User: Which surface of the chaperone NapD, from Alphaproteobacteria, does this nanobody cover?

Target, possibly one domain of the protein: MSDPRWHVSSAVVTVADGAWQEVRRLVEAIDGVEVHGGDDTRLIVTIEGTSTGQLGDKLTEINLMEGVLAANMVFEHAEEPEETTCHST

Starting nanobody: DVQLVESGGGLVQPGGSLRLSCAASGRTFSDDVMGWFRQAPGKAREFVVAIVSTGGTTDAVSLEGRFTISRDNAKNTVYLQINSLRPEDTAVYYCASLQLGFNFGLRLPESYDYWGQGTLVTVSS

Model: It covers one face of a NapD helix, from Gly56 to Leu64, and the neighboring strand around Asn72 and Met73. CDR3 reaches both, while CDR2 rests on the helix. Numbering runs sequentially along each chain, without an antibody scheme. Every structure and outcome here is a prediction, and none comes from measurement. Each trial makes one replacement in the nanobody and is compared with the template, the best design so far.

User: What does L106E do in CDR3?

Model: It is expected to hurt. Leu106 lies against the target's Asn63 and Leu64, whereas the glutamate variant yields no reliable binding arrangement. A charge is probably costly beside that nonpolar leucine. The template keeps Leu106.

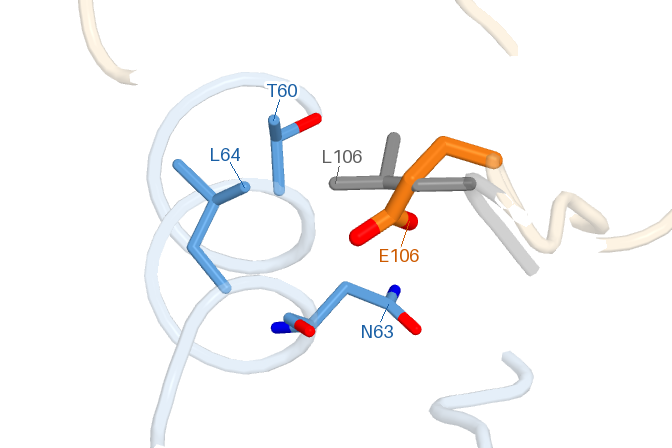
L106E near the target's Thr60, Asn63 and Leu64, with the old side chain gray, the new one orange and target residues blue. Dashes in these pictures mark polar contacts in a single prediction; a bond that most other predictions lack is treated as absent in the text.

User: How about F102W, in the same loop?

Model: Computed binding goes up, and Trp102 enters the template. Phe102 touches the target's Met73 and forms a backbone hydrogen bond with it. Tryptophan keeps both and also reaches NapD's Thr52, Gly56 and Phe75. Its broader ring seems to fill the space between helix and strand, where the target's glycine leaves room.

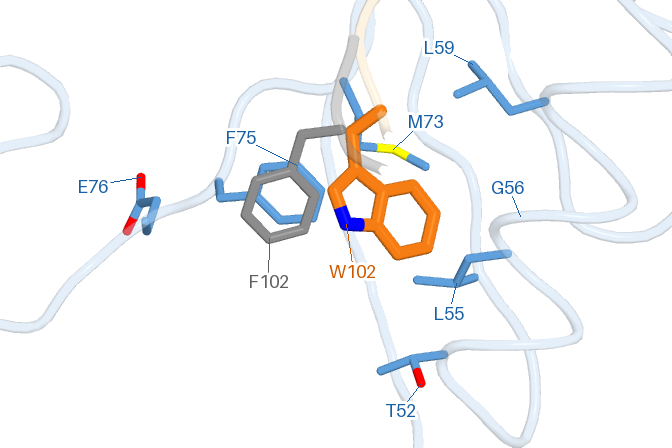
F102W among the target's Thr52, Gly56, Met73 and Phe75.

User: And R107K, also in CDR3?

Model: This is predicted to stabilize the complex and is carried forward. Arg107 hydrogen-bonds to the target backbone at Asn63, Leu64, Met65 and Val68. Lysine keeps these except at Leu64, which now bonds to the nanobody's Thr58. The end of a helix exposes carbonyl oxygens, and lysine's compact positive tip may suit them while leaving space for the threonine.

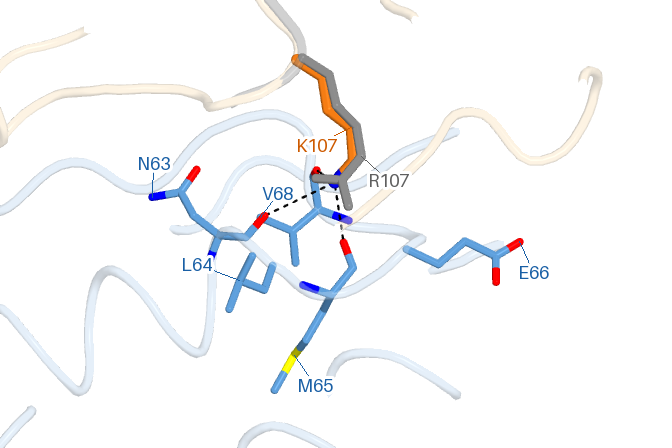
R107K beside the target's Asn63, Leu64, Met65 and Val68.

User: What happens with T58S in CDR2?

Model: Computed binding is essentially unchanged, so Thr58 stays. Both residues touch the target's Leu64 and hydrogen-bond to its backbone. Serine retains the hydroxyl, and threonine's extra methyl appears to add little.

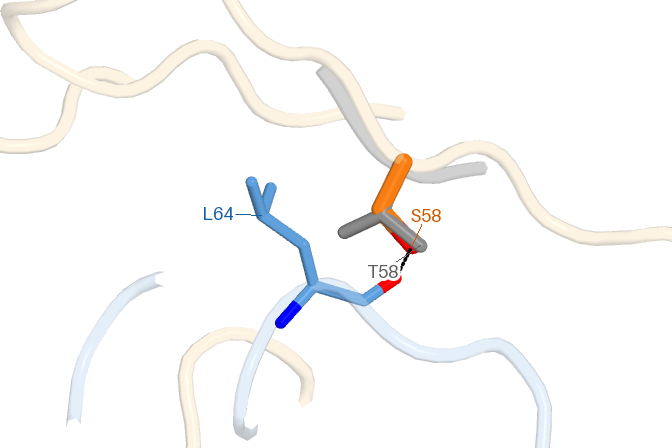
T58S next to the target's Leu64.

User: What about G105E in CDR3?

Model: It scores far below the template and is dropped. Gly105 only grazes the target's Asn63, Leu69 and Ala70, and with glutamate the complex cannot be modelled with confidence. There may be no room for a side chain, or the loop may need a bend that glycine makes easily.

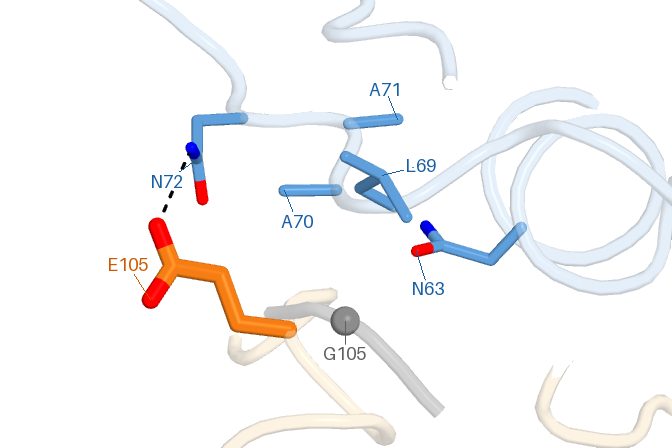
G105E near the target's Asn63, Leu69 and Ala70.

User: How does W102P fare?

Model: It is computed to be unfavorable, and Trp102 remains. Proline preserves the backbone bond to the target's Met73 but gives up tryptophan's packing against Thr52, Leu55, Gly56 and Met73. The nanobody's Lys107 gains a bond to the backbone of NapD's Glu66, apparently too little to make up for the missing ring.

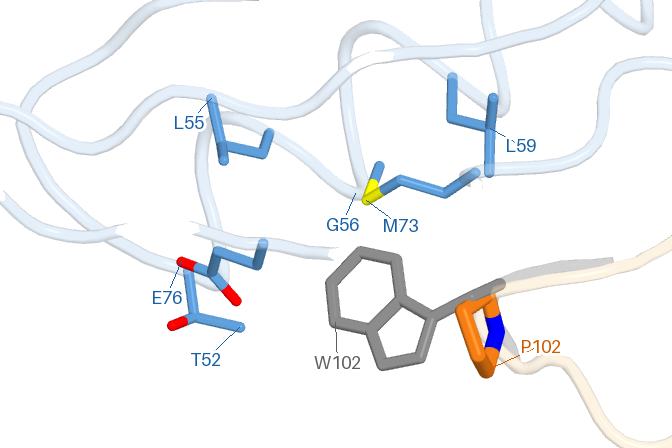
W102P facing the target's Thr52, Leu55, Gly56 and Met73.

User: What comes of D59K in CDR2?

Model: It is expected to help, so the template takes Lys59. Neither aspartate nor lysine makes a lasting contact with NapD, and the contacts therefore don't explain the gain. The target is acidic overall, so trading a negative charge for a positive one might improve attraction at a distance.

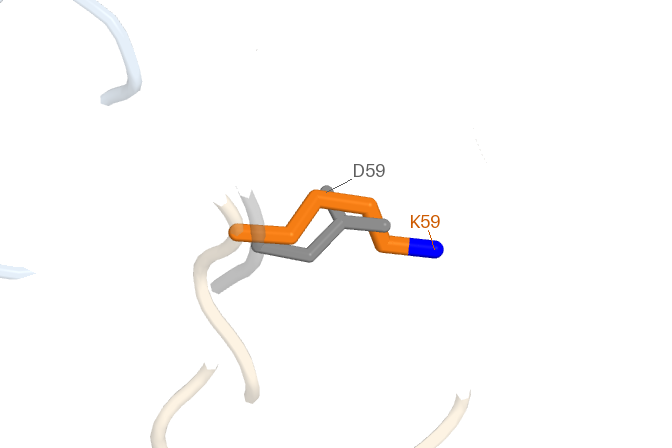
D59K, with no target residue near enough to be shown.

User: And F104L in CDR3?

Model: Computed binding goes down sharply, and the template keeps Phe104. The phenylalanine rests on the target's Leu59 and Asn63, while its backbone bonds to Asn63 and Ala71. Leucine retains Leu59 and Ala71 but loses Asn63, and the backbone of the nanobody's Leu106 lets go of that asparagine too. The ring probably seats this whole stretch of loop against the helix.

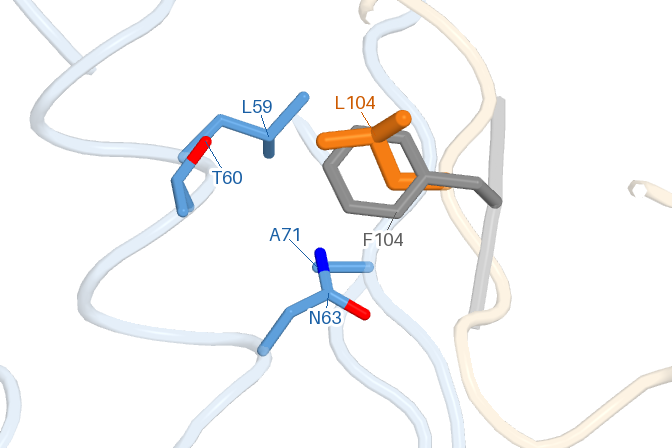
F104L near the target's Leu59, Thr60, Asn63 and Ala71.

User: What does G56V do in the nanobody's CDR2?

Model: It scores about level with the template and is not kept. Glycine just brushes the target's Leu64, and valine packs against it. The nanobody's Lys107 gains a bond to the backbone of NapD's Asn63, but the nanobody's Val52 loses touch with the target's Thr60. These shifts may simply cancel.

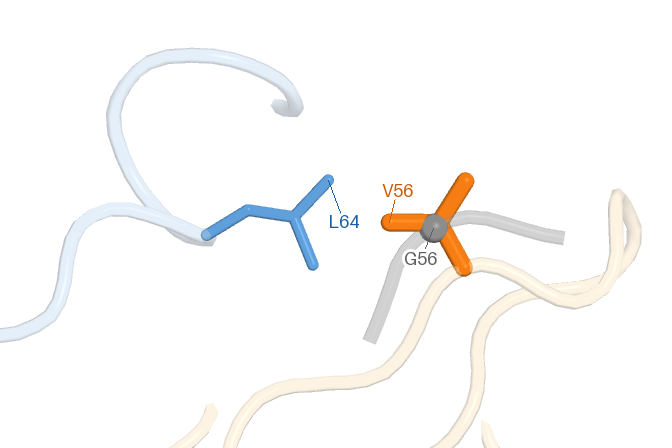
The nanobody's G56V beside the target's Leu64.

User: How about W102L?

Model: It is predicted to destabilize the complex greatly, so Trp102 stays. Leucine still touches and bonds to the target's Met73 but misses Thr52, Leu55 and Gly56 on the helix, although the backbone of the nanobody's Phe104 gains a bond to NapD's Asn72. Being hydrophobic seems insufficient without tryptophan's reach. Why leucine suffers more than proline is unclear from the contacts.

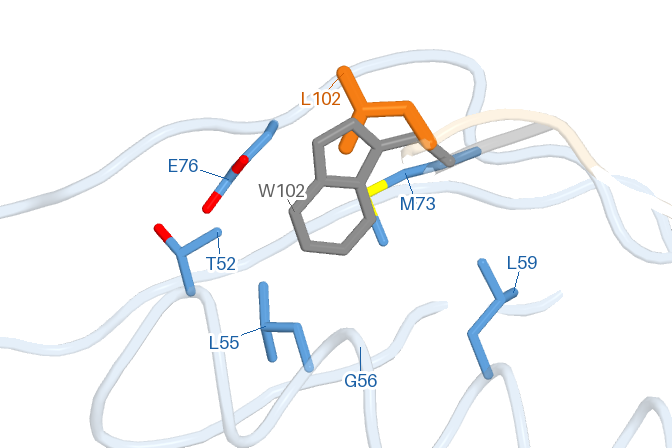
W102L opposite the target's Thr52, Leu55, Gly56 and Met73.

User: What happens with L108Y in CDR3?

Model: This is expected to hurt badly and is discarded. Leu108 hardly meets the target's Leu69 and Ala70, while tyrosine presses against both. The nanobody's Phe104 and Lys107 gain hydrogen bonds to NapD's Asn72 and Glu66, respectively, yet its Leu106 comes off the target's Leu64. The bulky ring may shift the loop, trading a valuable contact for less useful ones.

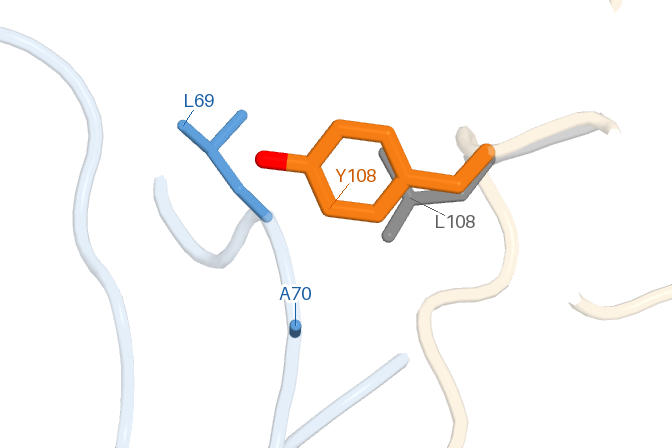
L108Y beside the target's Leu69 and Ala70.

User: And G105L?

Model: Computed binding falls steeply, and Gly105 is retained. In place of glycine's light touch on the target's Asn63, Leu69 and Ala70, leucine gives no trustworthy model of the complex. Since a charged and a nonpolar side chain fare alike, space or backbone shape is a likelier obstacle than charge.

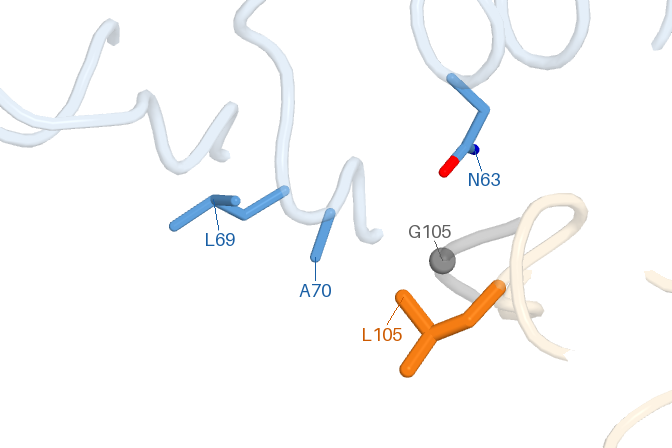
G105L near the target's Asn63, Leu69 and Ala70.

User: What about T58M?

Model: It is computed to be strongly unfavorable, leaving Thr58 in place. Threonine touches the target's Leu64 and bonds to its backbone, while the methionine variant has no dependable docked structure. Methionine lacks the hydroxyl and may be too long for this spot.

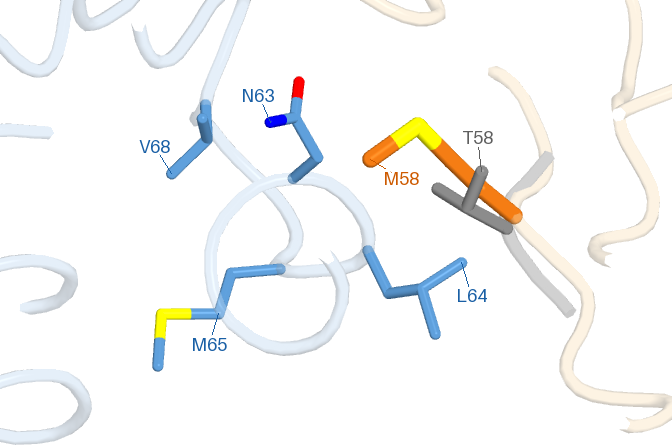
T58M near the target's Asn63, Leu64, Met65 and Val68.

User: How does S53P fare in CDR2?

Model: It scores above the template, and Pro53 is adopted. Neither residue contacts the target consistently, so any explanation is indirect. Proline restricts the backbone and might steady the loop beside the nanobody's Val52, which does reach the helix.

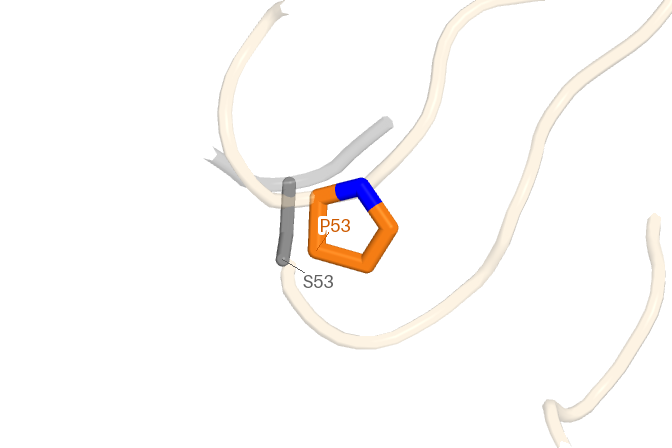
S53P, with no target residue close enough to draw.

User: And D31N in CDR1?

Model: Predicted binding stays about the same, so Asp31 remains. Neither side chain has a stable contact with NapD. Removing a negative charge is thus no general recipe, even against an acidic target.

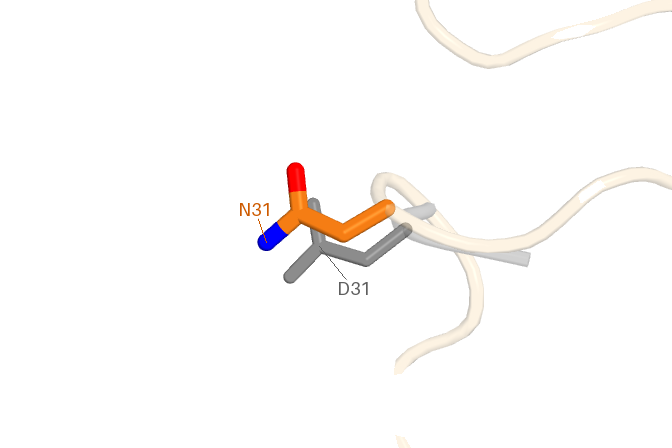
D31N, with no target residue within drawing range.

User: What does T58L do?

Model: Computed binding goes down, and the template keeps Thr58. Leucine still touches the target's Leu64 but cannot hydrogen-bond to it. The nanobody's Leu106 also loses its backbone bond to NapD's Asn63, and Lys107 exchanges its bonds to the target's Met65 and Val68 for one to Glu66. Together with serine and methionine, this suggests that a small hydroxyl side chain best fits the bonding network at the helix end.

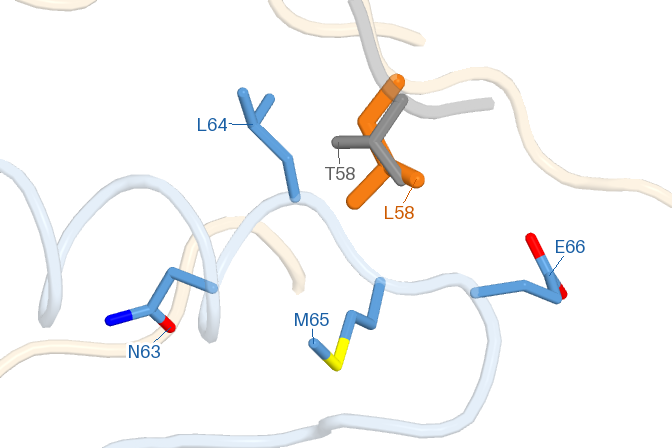
T58L beside the target's Asn63, Leu64, Met65 and Glu66.

User: How about L100Y in CDR3?

Model: It scores well below the template and is set aside. Leu100 only skims the target's Thr60, whereas tyrosine packs against it and forms a hydrogen bond. The nanobody's Asn103, Phe104 and Lys107 also gain contacts with NapD's Met73, Asn72 and Leu69, respectively. These additions don't account for such a large drop, though loop strain is possible.

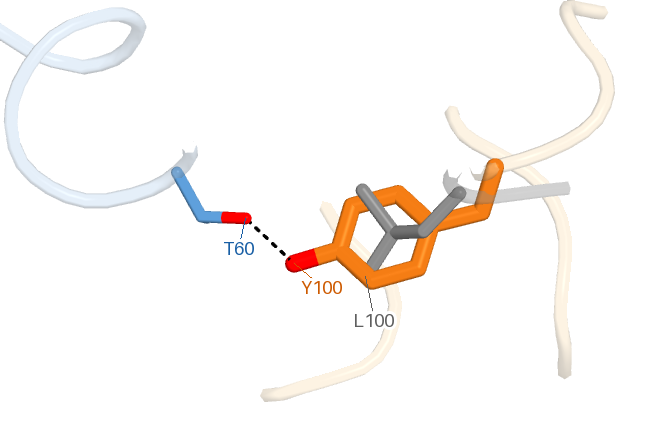
L100Y next to the target's Thr60.

User: What comes of L106K?

Model: It is predicted to destabilize the complex severely, so Leu106 stays. Leucine lies on the target's Asn63 and Leu64, with a backbone bond to Asn63, but lysine yields no convincing bound arrangement. With both charges disfavored, this position appears to need a nonpolar side chain.

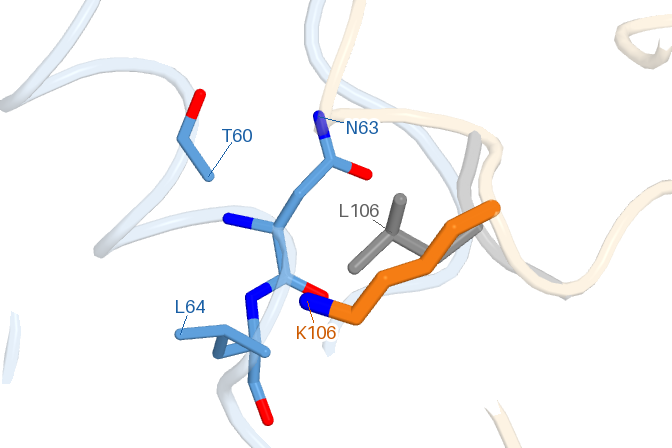
L106K, overlaid on the earlier design's pose, near the target's Thr60, Asn63 and Leu64.

User: And N103T in CDR3?

Model: It is expected to hurt, and Asn103 is kept. Both residues lie against the target's Asn72, and the backbone of the nanobody's Phe104 even gains a bond to it. The contacts leave the decline unexplained, though threonine's branched side chain may suit the loop's shape less well.

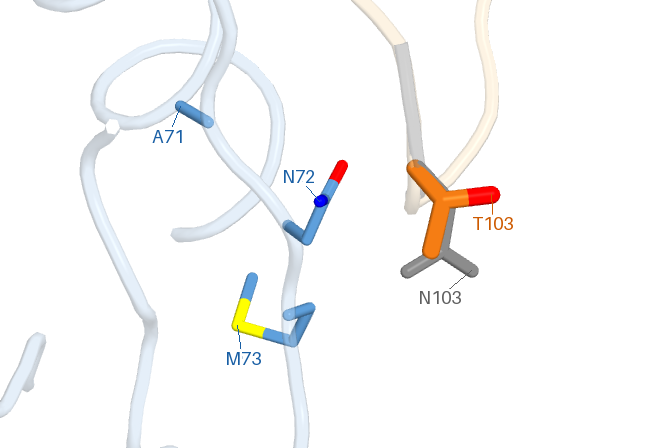
N103T beside the target's Ala71, Asn72 and Met73.

User: Which design comes out best overall?

Model: The one carrying F102W, R107K, D59K and S53P. Its computed binding is far above that of the start, with moderate confidence in the modelled interface.

Final nanobody: DVQLVESGGGLVQPGGSLRLSCAASGRTFSDDVMGWFRQAPGKAREFVVAIVPTGGTTKAVSLEGRFTISRDNAKNTVYLQINSLRPEDTAVYYCASLQLGWNFGLKLPESYDYWGQGTLVTVSS

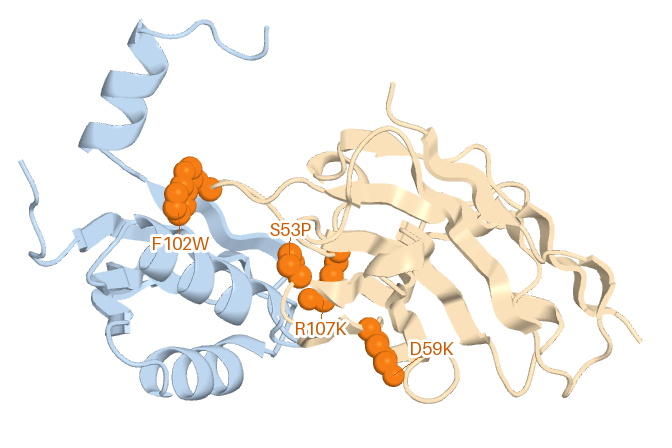
The whole final complex, with the target pale blue, the nanobody pale orange and the side chains that differ from the start as orange spheres.

User: So what does this target want from a binder?

Model: The predictions favor a CDR3 that spans NapD's helix and strand with aromatic side chains. Tryptophan at nanobody position 102 covers the target's Thr52, Leu55, Gly56, Met73 and Phe75, and phenylalanine at 104 rests on its Leu59 and Asn63. Their backbones bond to the target's Met73 and Ala71. Between them, asparagine is preferred to threonine at 103.

Around NapD's Leu64, the predictions favor nonpolar packing from the nanobody's Leu106 and Val52, and a small hydroxyl residue, threonine or serine, at 58. Lysine at 107 suits the exposed target backbone at Met65 and Val68. Away from direct contact, the nanobody's Pro53 and Lys59 are favored for less certain reasons.

The changes to avoid in the nanobody are smaller side chains at 102 or 104, a charge at 106, larger nonpolar residues at 58 and bulk in place of Gly105. Tyrosine at 100 or 108 is also disfavored, even though it adds contacts with the target.